Q: What chemical problem does this site on bacterial glutaredoxin pose for a minibinder?

A: The target's Cys-Pro-Tyr-Cys redox motif lies among exposed rings, aliphatic side chains and polar groups. A binder has to cover greasy surface while replacing the hydrogen bonds that polar atoms would otherwise make with water.

Q: The target sequence is: MVTIYTKDYCPYCVQAKNLFTSLGVEFTEVDVTNNPDILMEIVEKTRMRTVPQIFIGDTFLGGYTDVAALHAEGKLLPMLEAK

The starting binder is: SPEVEAYVDPIMAELEKRGVLGLSPEEQYKRMVKAFTAVTPKRPIEDPKMVHRVMVRLIERAAAKYGLDAKALRRAYRRHISLFGDDDDDNN

Co-folded model of the target and the binder:
């Protein structure tokens, strides 16, 4: 299951959602804009300070840059199917 | 660059329909993202570097066309892509 941690009005979050939608992949969006407990939890876990932050199950894939690279290399869909 | 302008042109057209005059820089930025969101499913931007270039150029063109504060708009853009936007941008 894909989970995307987002903030309101983030263009990279928009493109991450566009990508998974175009691939026919379902995802859960977790909006951290007004959720400081979730925000602190994901920063401690991933050590990233930007959005989006993208997971398959409990596996952190990175931000949009990382997921876009995986897709360009043909690696993204196999990872989704292995879960 | 012609590629960037090709992405920005339809976003500018959508932004004109939504309007930006008489709004705060924060609301202007939100309108820009709404225009971006409405247009980009038709021509997706898969390159993250291009996403940045498109947003920066959109801000520049809109500020020039409508007399907006480009610096304030770029600050709004940075705030909305960072988890800790308010203080991390300036590092005081």

How are mutations in the binder judged?

A: Each variant is built on and compared with the reference, the best design so far. All structures and changes in binding are computed, not measured.

Q: How does T37→P with L83→K fare?

A: Binder T37 touches target V14, while L83 lies against target L39, R49, T50 and V51, with a backbone hydrogen bond to R49. The variant scores below the reference. Proline still meets V14, but lysine only grazes R49 and T50. Lost hydrophobic contact or a proline disturbing helix 2 could be responsible.

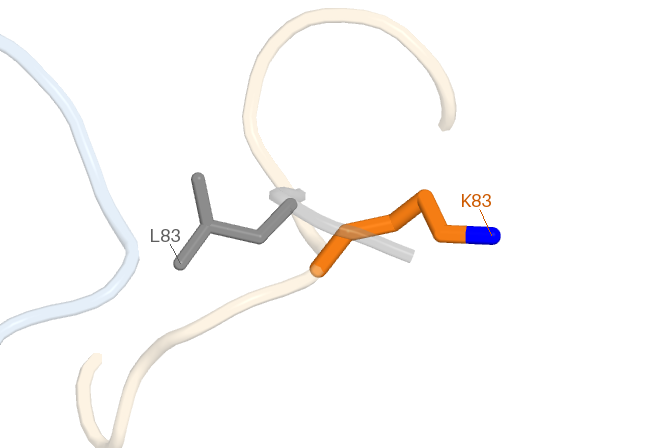
L83→K, with the old binder laid onto the new pose and no target residue near enough to draw; close-ups show old side chains gray, new ones orange and target residues blue. Only one of the repeated predictions is pictured each time, with dashes for its possible hydrogen bonds; only those that persist from model to model count as bonds in the text.

Q: What about Y29→L with F84→V?

A: Y29, in helix 2, rests on target Y9 and hydrogen-bonds to its backbone. Loop residue F84 covers target L39, V43 and R49. This pair scores far below the reference, and no reliable placement emerges. Removing two rings may weaken two anchors, though their shares cannot be separated.

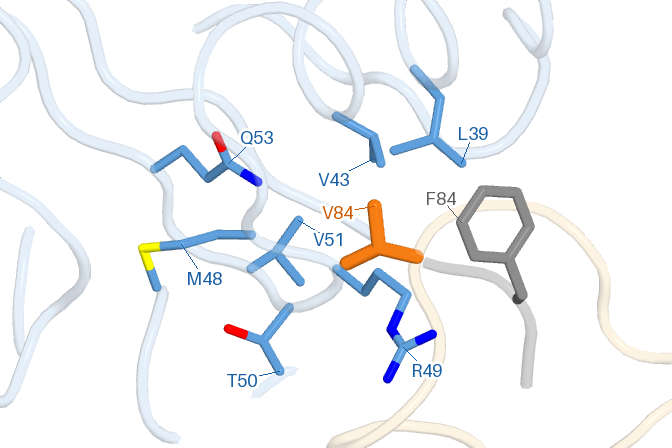
F84→V beside target L39, V43 and R49.

Q: And V33→M?

A: V33, in helix 2, contacts only target Y9. The mutant scores above the reference and replaces it. Methionine reaches target Y9, C10 and P11, so its longer, flexible chain probably fills space that valine leaves open. Elsewhere, binder D86 gains a salt bridge to target R49.

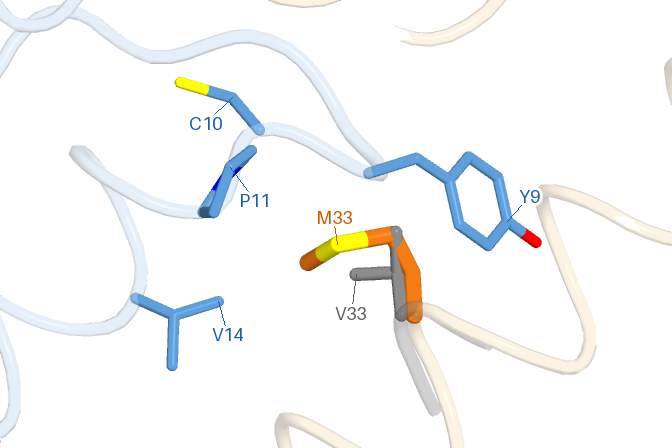
V33→M with target Y9, C10, P11 and V14.

Q: What happens with Y29→T and K30→E?

A: Both original residues lean on target Y9, and Y29 also bonds to its backbone. The score falls far below the reference, with no trustworthy complex predicted. Shorter, polar side chains plausibly cover that ring poorly.

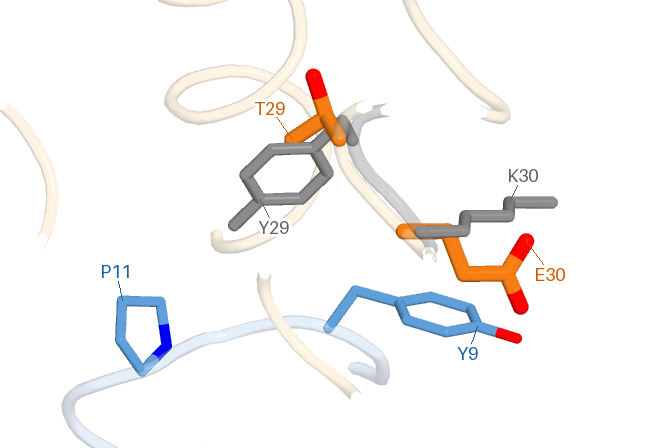
Y29→T and K30→E near target Y9 and P11, with the variant laid onto the earlier pose.

Q: How about V51→I with M55→K?

A: In helix 3, binder V51 meets target P11, Y12 and Q15, and M55 meets P11. Together the mutations score far below the reference, leaving the binding arrangement uncertain. A charge beside the nonpolar P11 is the likelier problem, but this pair alone cannot establish that.

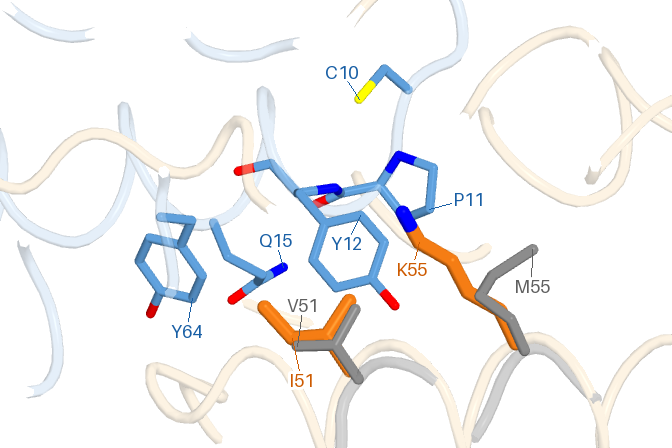
V51→I and M55→K near target P11, Y12, Q15 and Y64, with the variant laid onto the earlier pose.

Q: Suppose M33→V is combined with E46→T?

A: M33 spans target Y9, C10 and P11, while loop residue E46 skims target L19, Y64, A68 and H71. The combination scores below the reference. Valine reaches only Y9, threonine remains peripheral, and the salt bridge from binder D86 disappears. That fits methionine's earlier benefit, though E46→T may contribute.

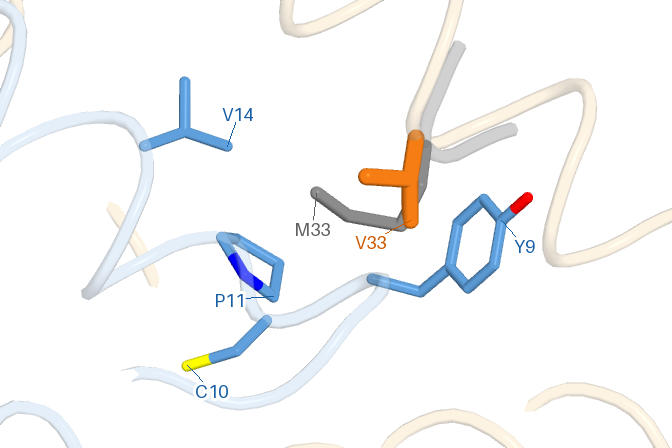
M33→V with target Y9, C10, P11 and V14.

Q: What do Y29→F and K30→F do?

A: Again, both residues flank target Y9, with Y29 hydrogen-bonded to its backbone. This variant scores far below the reference. Both phenylalanines touch Y9, but the hydrogen bond is gone. The tyrosine hydroxyl may therefore matter, although the new bulk at position 30 could also hurt.

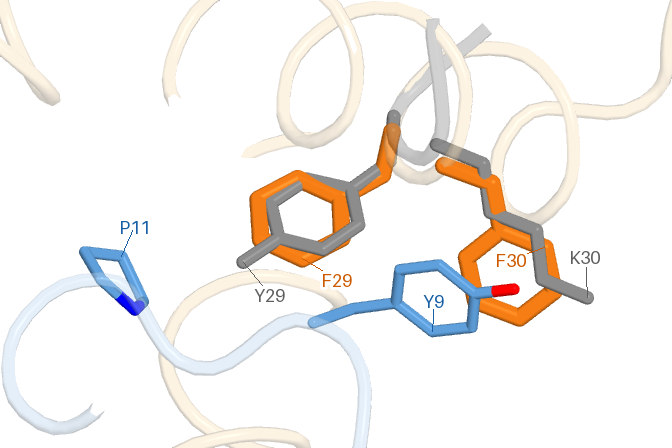
Y29→F and K30→F beside target Y9 and P11.

Q: And T40→S with I45→T?

A: T40, in helix 2, hydrogen-bonds to target Q15 and N18. Loop residue I45 touches Q15 and bonds through its backbone to Q15 and target Y64. The result is about level with the reference, which stays. Serine keeps both bonds, suggesting that a hydroxyl suffices. Threonine makes only glancing contact, perhaps offset by a new bond from binder Y7 to Q15.

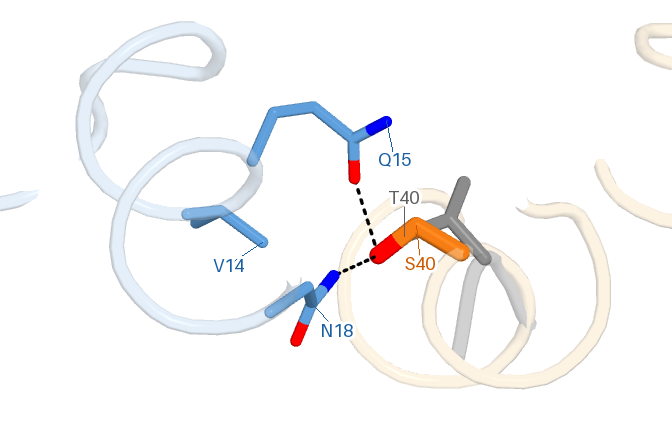
T40→S with target V14, Q15 and N18.

Q: What comes of A6→S with V51→I?

A: A6, in helix 1, has no lasting target contact, and binder V51 sits against target P11, Y12 and Q15. The score is essentially unchanged, so neither mutation is kept. Serine stays out of the interface, while isoleucine trades P11 for target Y64. Isoleucine thus seems tolerated, which points to M55→K in the earlier pairing.

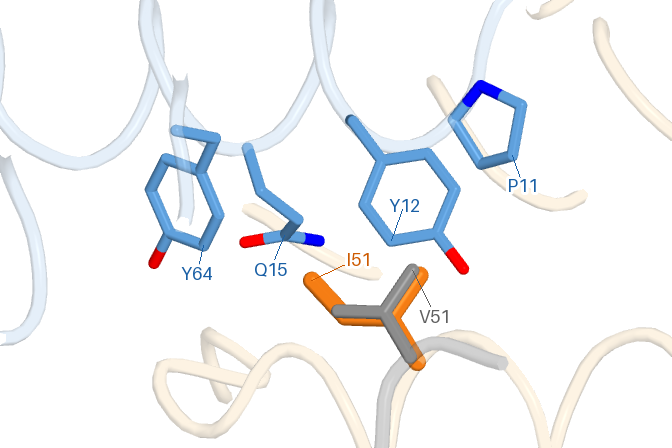
V51→I among target P11, Y12, Q15 and Y64.

Q: What if V51→I comes with H52→K and D87→E?

A: Binder V51 has those same three partners, neighbouring H52 brushes target Y12, and D87, in the tail, has no steady partner. The trio scores above the reference, and all three carry forward. Isoleucine touches target P11, Y12, Q15 and Y64, while lysine stays marginal. E87 contacts target T50 and forms a salt bridge with R49, and binder D89 and N92 also engage. Glutamate's extra reach may help secure the tail, but no variant isolates it.

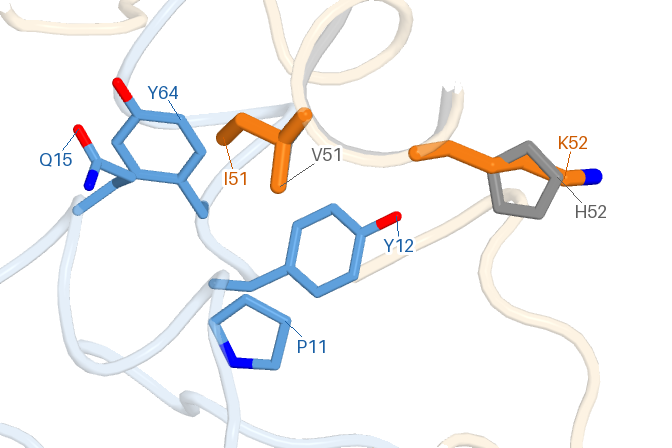
V51→I and H52→K with target P11, Y12, Q15 and Y64.

Q: How does P48→N with R79→A compare?

A: P48, in helix 3, rests against target Y64 and T65, and R79, in helix 4, bonds through its backbone to target K7. This one scores below the reference. Alanine keeps that bond. Asparagine touches target Y12 and hydrogen-bonds to T65 but leaves Y64. Proline's rigidity and fit against that ring may be worth more than the added bond.

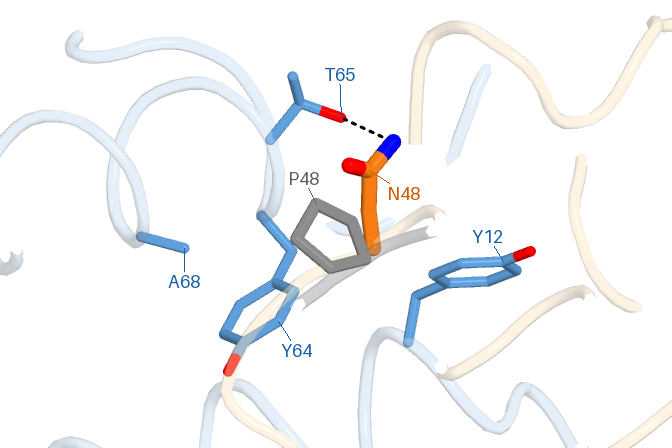
P48→N near target Y12, Y64, T65 and A68.

Q: And P48→R, I51→L and L83→K together?

A: P48 meets target Y64 and T65, I51 meets target P11, Y12, Q15 and Y64, and L83 nestles among target L39, I42, R49 and V51. The variant scores far below the reference. Positions 48 and 51 both lose Y64, and lysine retains only R49, without leucine's backbone bond to it. A positive charge probably suits this greasy, arginine-edged patch badly, but any of the three could contribute.

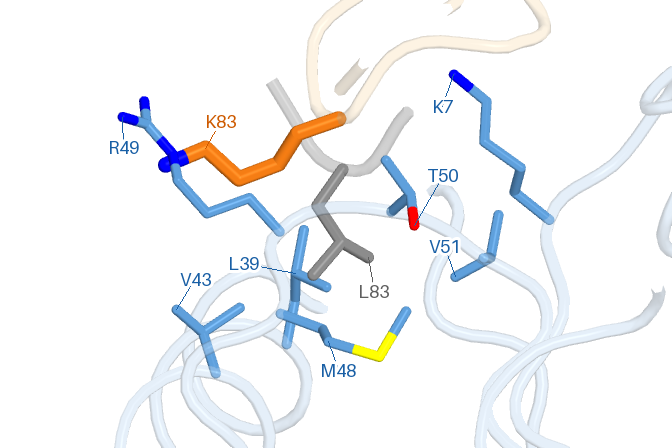
L83→K near target L39, V43, R49 and V51.

Q: What about I45→V, E46→G and M55→I?

A: The backbones of I45 and E46 bond to target Q15 and Y64 respectively, and M55 touches target P11. The set scores below the reference. All three interactions survive, although binder D89 loses target Y12. The contacts offer no clear explanation; glycine may loosen the loop.

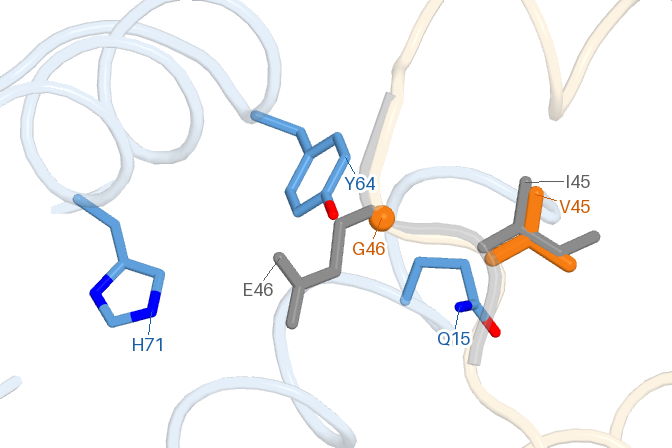
E46→G and I45→V near target Q15, Y64 and H71.

Q: How does I51→H do?

A: I51 sits among target P11, Y12, Q15 and Y64. Histidine scores far below the reference. It keeps the first three but loses Y64, and binder T40 loses its bond to Q15. Valine also lacked Y64 and was tolerated, so the likelier cause is a flat, polar ring in a space suited to aliphatic chains.

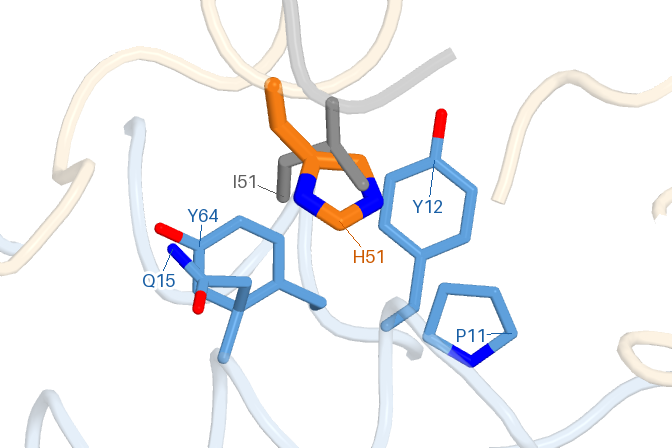
I51→H among target P11, Y12, Q15 and Y64.

Q: And L83→T?

A: L83 contacts target L39, I42, R49 and V51, with a backbone bond to R49. Threonine scores below the reference. It keeps that bond and adds another to R49's backbone, but exchanges target I42 and V51 for V43 and T50. Binder E87 also loses close contact with R49 and T50. An extra hydrogen bond apparently cannot replace leucine's hydrophobic fit.

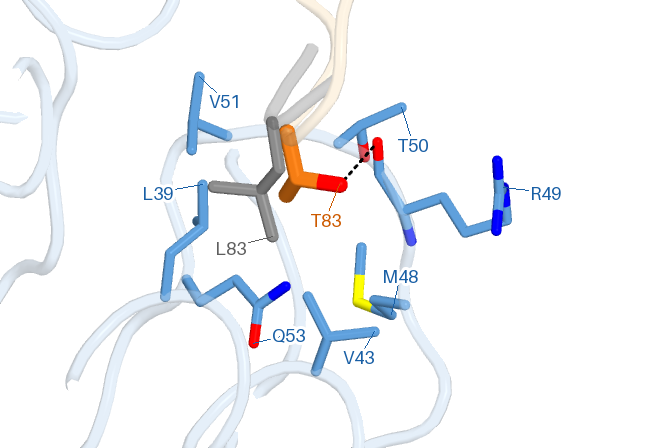
L83→T near target L39, V43, R49, T50 and V51.

Q: What happens with K34→E and P41→A?

A: Both lie in helix 2, K34 grazing target Y9 and P41 grazing target N18. The pair scores above the reference and is kept. Both replacements remain peripheral, but binder T40 gains a backbone bond to N18, P44 reaches N18, and P48 regains target A68. Removing proline may let the helix end settle, though the charge reversal could matter too.

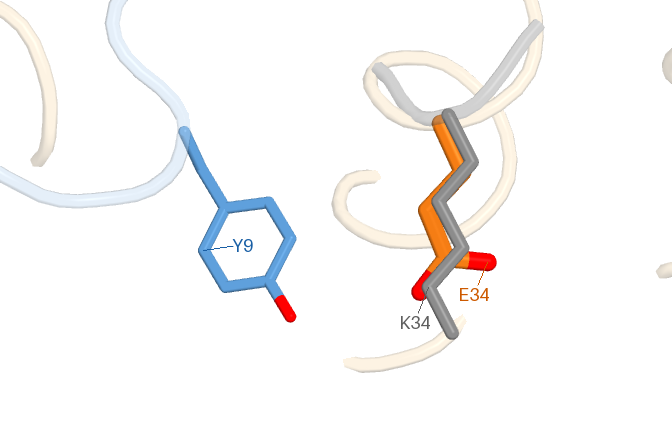
K34→E beside target Y9.

Q: Which design is best overall?

A: The one carrying V33→M, K34→E, P41→A, V51→I, H52→K and D87→E. It scores far above the start, with a confidently predicted interface.

Its sequence is: SPEVEAYVDPIMAELEKRGVLGLSPEEQYKRMMEAFTAVTAKRPIEDPKMIKRVMVRLIERAAAKYGLDAKALRRAYRRHISLFGDEDDDNN

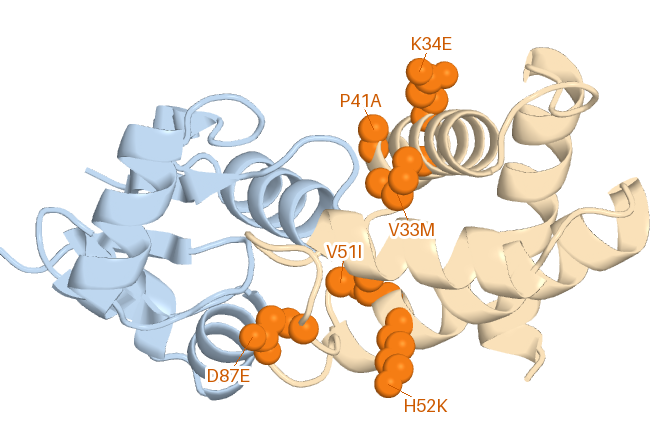
The final complex, with the target pale blue, the binder pale orange and side chains that differ from the start as orange spheres.

Q: What does this target want from a binder?

A: The predictions favor nonpolar cover over the redox motif: a long, flexible methionine at binder position 33, valine or isoleucine at 51, and probably methionine at 55. Binder L83 and F84 supply hydrophobic bulk against the patch around target L39 and V43, while P48 rests on target Y64.

Polar groups are favored where they have definite partners: binder Y29 with the backbone of target Y9, a hydroxyl at binder 40 with target Q15, and binder D86 and E87 with target R49. Backbone bonds from binder I81 and L83 to target V51 and R49 complete the fit.

The predictions argue against histidine at binder 51 and threonine at 83. With less certainty, since these changes come in combinations, they also disfavor lysine at 55 or 83 and replacing Y29, P48 or F84.